Designing a nanobody against an HPt domain-containing protein

An asparagine on one helix sits in the middle of the binding site, within hydrogen-bonding reach of several nanobody residues. It belongs to the target, an HPt domain-containing protein from Eubacteriales. Every complex described here is a computer model, and every outcome is a prediction drawn from those models.

Target sequence: MDSQIKAGLMAAGVDVDEALERFMGSEAMLSRFLKKFPADQGFAALTAALEAGDHEGAVNAAHTLKGLCGNLSIKPLFTGFDRQVALMRAGDWDGAAAMMPQLTEDYNRALEAILTLD

Starting nanobody: QVQLVESGGGLVQAGDSLTLSCAASGRTISRYTMGWFRQHPGKEREFVASITSGDGSTYYADSVKGRFTISRDDVKNMVYLQMNSLKPEDTAVYYCAATLVDFPPTKAQYYAYWGQGTQVTVSS

Folding the sequences together gives this model.
Amino acid sequence: MDSQIKAGLMAAGVDVDEALERFMGSEAMLSRFLKKFPADQGFAALTAALEAGDHEGAVNAAHTLKGLCGNLSIKPLFTGFDRQVALMRAGDWDGAAAMMPQLTEDYNRALEAILTLD
Amino acid sequence: QVQLVESGGGLVQAGDSLTLSCAASGRTISRYTMGWFRQHPGKEREFVASITSGDGSTYYADSVKGRFTISRDDVKNMVYLQMNSLKPEDTAVYYCAATLVDFPPTKAQYYAYWGQGTQVTVSS
């Protein structure tokens, strides 16, 4: 993994060192799994569900995104979706929707950095 | 990260046409959904037009539909807003915006990258 690309991922909130531990130090394996992130439809499903008032769909998408971001060590998104899921399960749908501007910013930063791996 | 700079704003008379340009740099815009938003004094930004990255689908606010046309040139890394039949109520600061989020393309909260804006003033 190029040092400039690694620095960009870290600046976007990817804990590369933690992720590498999970992949037994394999930068090639980490890169392969990160390259699957742009094809994931979870964020689009989350936005569509919230716009439609589909509460079941929204919690399912947010929970799946939490797991994905946790496995890839994308920490701002993991923390954000973890909190969002908690709000959803408590029935605070206005609070969950209010998180979307920050989550969208964090999502765009992470995705933009990951796309430099191509 | 992608950077956006608007140009082409100015003072025009009602009924005139004007073309806004948005020059992108730092990244190619081919993967980004691009949008135009505007802000009247003391108001929140409102949606004007957007064009998706994939199929190039376009969306317009009802207040501009039939008068404004958004287009993109991914080779030149440019986005355009052709504004025809301008009205005094079109007076605003116009912002170019970009996002990698596919849906919905009409809400400002889903756009992560913004230009500084260009003033359009339409006098009667």

Numbering runs sequentially along each chain, with no antibody scheme. The nanobody's CDR3 loop lies across that asparagine, target N108, while CDR1 reaches target E112, L115 and D118. All substitutions are in the nanobody, and each design is compared with the parent, the best design so far.

1. What does R27Y+Y32Q do in CDR1, where R27 rests against target E112 and Y32 hydrogen-bonds to it? It is predicted to weaken binding greatly. The model cannot place the nanobody reliably. Losing both a positive charge and a hydrogen-bond partner beside the glutamate may be responsible, but the two effects cannot be separated.

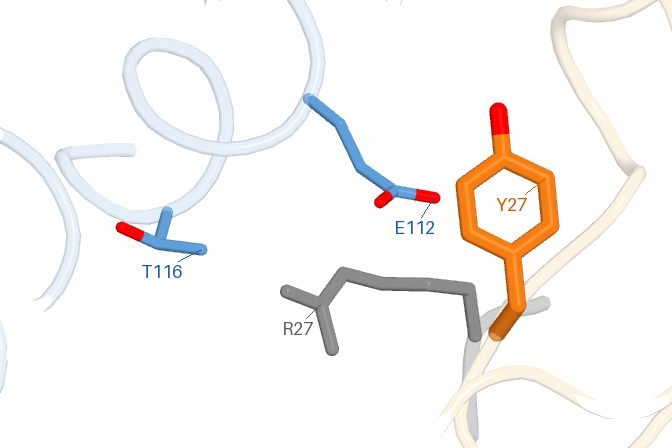
R27Y near target E112 and T116, with the designs superimposed, the old side chain gray, the new one orange and target residues blue. Dashes in these pictures mark polar contacts in a single prediction; the text goes by what most predictions agree on, which may be fewer bonds.

2. CDR3 residue Y110 lies against target T47 and T104 and hydrogen-bonds to target E51, so how does Y110F fare? It scores far below the parent, with no dependable binding position. Only the hydroxyl is removed, which suggests that this parent relies on the bond to E51.

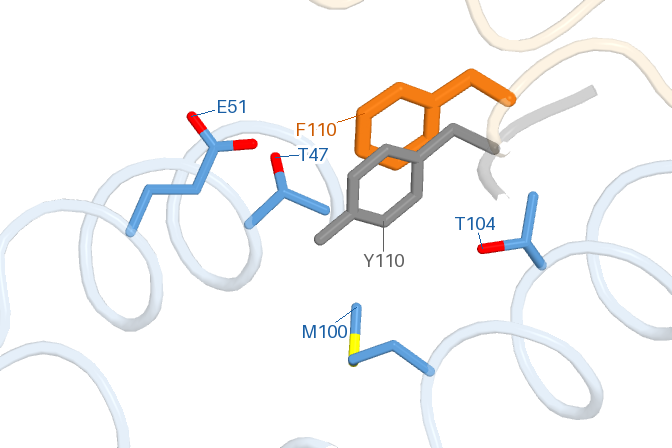
Y110F beside target T47, E51 and T104.

3. What about A112S+Y113W in CDR3, where A112 touches target N108 and Y113 both touches and hydrogen-bonds to target N108 and E112? The pair is predicted to strengthen binding and becomes the parent. S112 adds a hydrogen bond to N108, as does the backbone of nanobody V101. W113 covers N108 and E112 without the tyrosine's hydrogen bonds. A small polar group and a broader ring plausibly suit this surface, though neither can be credited alone.

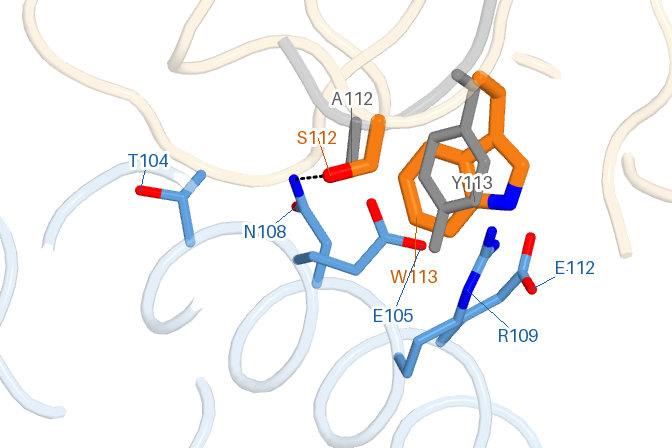
A112S+Y113W near target N108, R109 and E112.

4. In this parent, CDR3 residue P104 only grazes target T47 and E51, so does P104A matter? The design scores above the parent and replaces it. A104 makes no lasting contact, but nanobody F103 trades its contact with target A48 and its backbone bond to target T47 for packing against target F43 and A44. Nanobody V101 also settles against target N108. Removing the rigid proline may let the loop seat itself better.

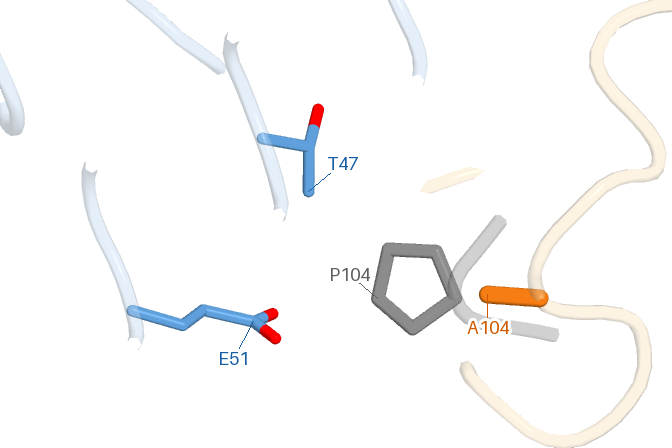
P104A beside target T47 and E51.

5. How does R27L+S112R fare, with R27 resting on target E112 and S112 hydrogen-bonded to target N108? Predicted binding is much weaker, and no trustworthy arrangement emerges. Leucine removes a charge near the glutamate, while arginine may be too long for the serine's place. Either could be the cause.

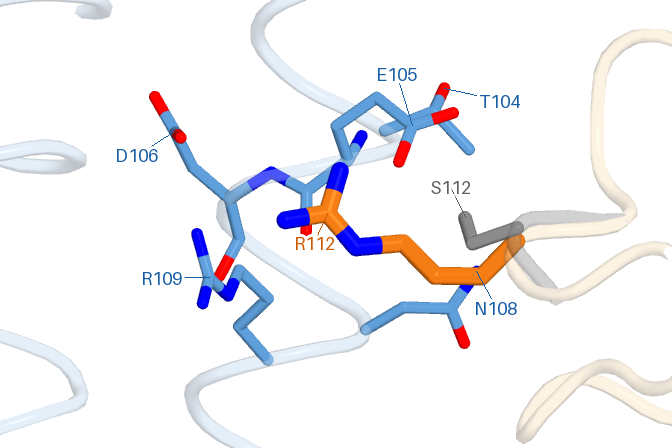
S112R near target E105, N108 and R109, with the designs superimposed.

6. What happens with V101I+Y110F, when CDR3 residue V101 touches target F43 and N108, and Y110 touches target T47 and T104? The design scores above the parent and is carried forward. I101 extends to target T104 and Y107, while F110 lies against F43 and T47. Both keep their backbone bonds to N108, and together they probably cover the nonpolar patch more fully. Unlike in design 2, the parent's Y110 has no bond to target E51, which may make its hydroxyl dispensable.

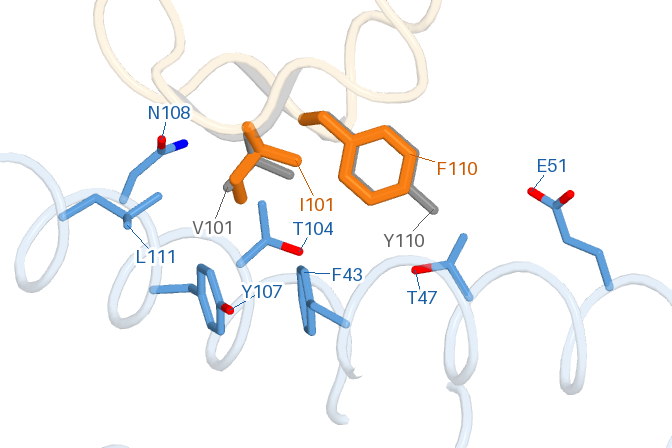
V101I+Y110F among target F43, T47, T104, Y107 and N108.

7. CDR1 residue Y32 leans on target E112 and hydrogen-bonds to it, so what follows from Y32F? It is predicted to weaken binding. F32 has no sustained contact with the target, and the backbone bond from nanobody framework residue V2 to E112 also disappears. The hydroxyl seems to secure this edge of the interface.

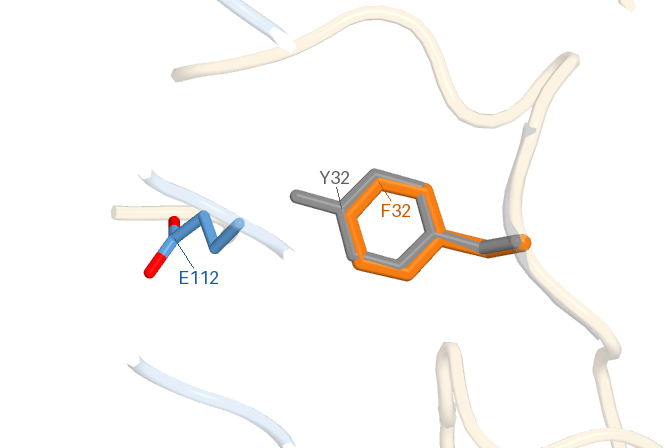
Y32F beside target E112.

8. What is the effect of F103Y+W113Y, where CDR3 residue F103 covers target F43, A44 and T47, and W113 covers target N108 and E112? The design scores far below the parent. Y113 regains its hydrogen bonds, but Y103 loses T47. Nanobody I101 loses target T104 and its backbone bond to N108, and nanobody F110 leaves F43. The looser packing probably outweighs the restored bonds.

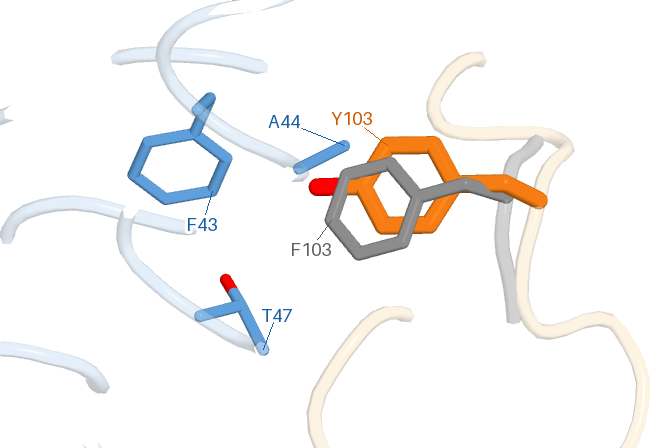
F103Y beside target F43, A44 and T47.

9. Both F103 and F110 lie against target F43 and T47, so how does F103L+F110T compare? Predicted binding weakens. L103 touches only target A44 and T47, and T110 retains just its backbone bond to target N108, while nanobody I101 loses its own. A salt bridge from nanobody K107 to target E51 and a contact from nanobody Q109 to target P101 appear, but seemingly cannot replace the rings on F43.

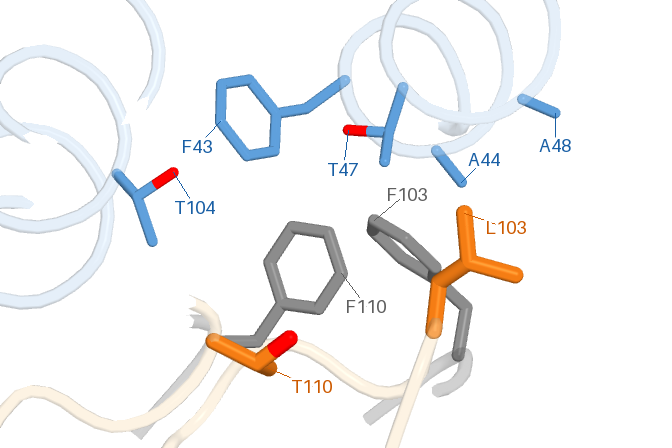
F103L+F110T near target F43, A44, T47 and T104.

10. What comes of I101L+S112D, given that I101 touches target F43, T104, Y107 and N108, and S112 hydrogen-bonds to N108? The design scores far below the parent, and the modeled nanobody moves to another surface. There, L101 meets target F33 and N71, and D112 forms salt bridges with target R32 and K36. These contacts say little about the original site, where altered branching or the new charge may fit poorly.

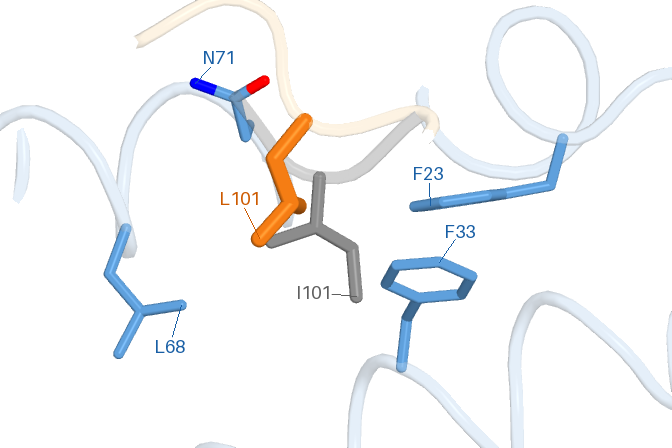
I101L near target F23, F33, L68 and N71, with the designs superimposed.

11. CDR3 residue L100 rests against target L111, E112 and L115, so what does L100V change? It is predicted to weaken binding. V100 keeps the backbone bond to target N108 and now packs against that residue, but no longer reaches E112. Its neighbor I101 also loses target T104. Valine appears too short to span this stretch of helix.

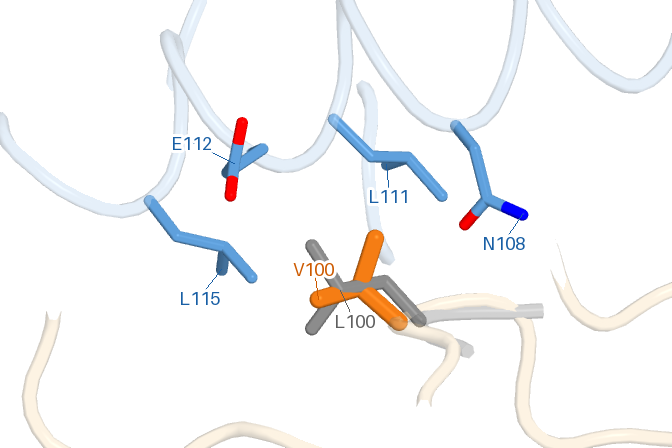
L100V beside target N108, L111, E112 and L115.

12. How about F103W+S112G, with F103 on target F43, A44 and T47 and S112 bonded to target N108? Predicted binding falls sharply. W103 keeps the same partners, but G112 hardly reaches N108. Nanobody I101 loses target T104 and its backbone bond to N108, and nanobody F110 loses F43. The larger ring, the missing serine hydroxyl or both may unsettle the loop.

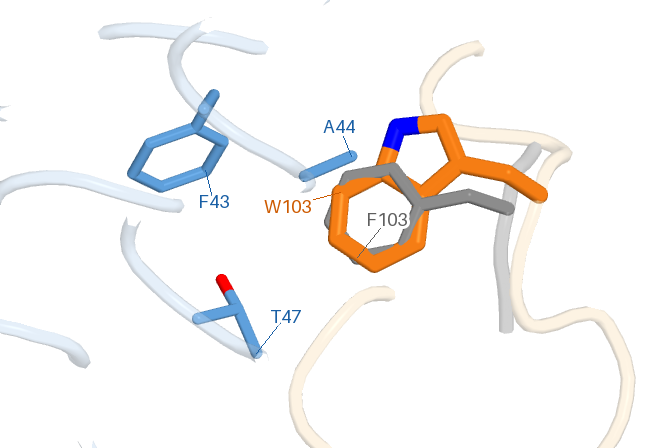
F103W beside target F43, A44 and T47.

13. What does I101S+W113I do, where I101 sits against target F43 and Y107 and W113 spans target N108 and E112? It scores far below the parent, and the model finds no convincing placement. Both side chains shrink, and serine puts a polar group by aromatic rings, so lost packing is a likely explanation.

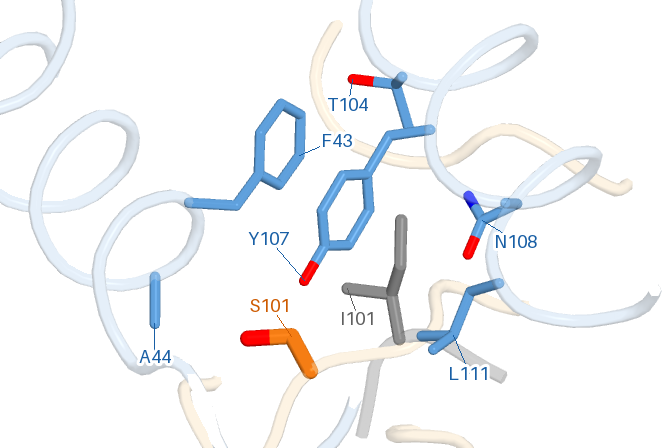
I101S near target F43, T104, Y107 and N108.

14. What if I101V+W113Y restores the starting residues, where I101 reaches target F43, T104 and Y107, and W113 lies over target N108 and E112? The design scores below the parent. Y113 hydrogen-bonds to target N108, R109 and E112, but V101 misses T104 and nanobody F110 loses F43. Extra polar bonds again seem not to make up for packing. The drop is smaller than in design 8, which shares W113Y, hinting that F103Y adds to the loss there.

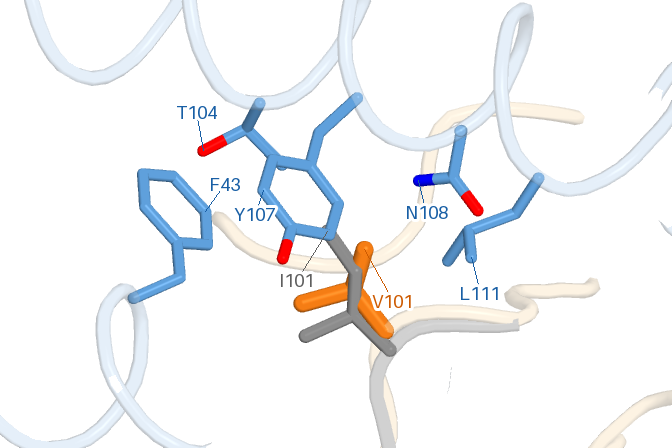
I101V among target F43, T104, Y107 and N108.

15. What does F103L do alone, replacing the ring that lies on target F43, A44 and T47? It is predicted to weaken binding. L103 touches only A44, suggesting that leucine lacks the broad, flat face needed to cover this patch.

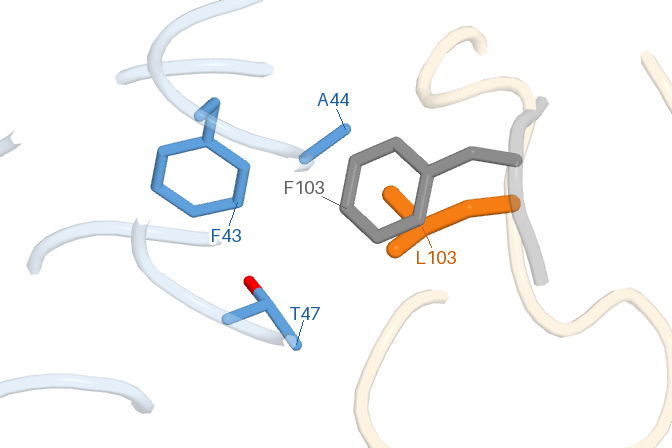
F103L beside target F43, A44 and T47.

The best design overall is design 6, which carries V101I+P104A+Y110F+A112S+Y113W. It scores far above the starting nanobody, and its interface is modeled with confidence.

Final nanobody: QVQLVESGGGLVQAGDSLTLSCAASGRTISRYTMGWFRQHPGKEREFVASITSGDGSTYYADSVKGRFTISRDDVKNMVYLQMNSLKPEDTAVYYCAATLIDFAPTKAQFYSWWGQGTQVTVSS

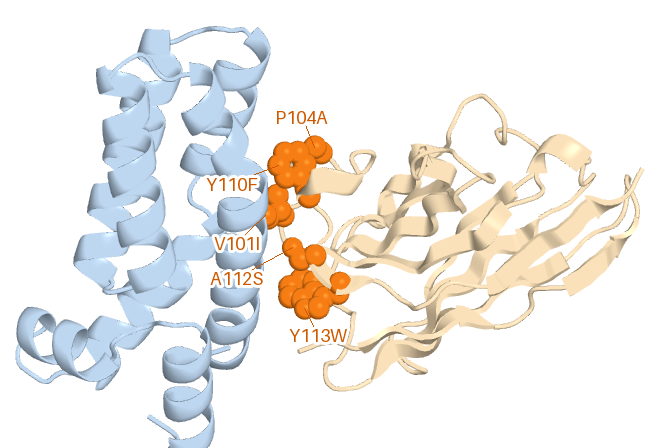
The whole final complex, with the target pale blue, the nanobody pale orange and side chains that differ from the start as orange spheres.

The predictions favor a binder that surrounds target N108 with hydrogen bonds, here from T99, S112 and the backbones of L100, I101 and F110. Around target F43, they favor close nonpolar packing from isoleucine at nanobody position 101 and phenylalanine at 103. Phenylalanine also suits 110, though only in the later setting, with I101 and no bond to target E51. Leucine at 100 reaches along the helix to target L115, and alanine is preferred to proline at 104. Target E112 is best met by the hydroxyl of Y32, with R27 and the broad ring of W113 alongside, while nanobody R31 pairs with target D118.

The predictions argue against shortening the side chains at 100 and 103 or removing the hydroxyl at 32. On the less certain evidence of paired substitutions, they also disfavor leucine or serine at 101, tyrosine or tryptophan at 103, a charged residue or glycine at 112, and extra polar contacts gained at the expense of packing on target F43.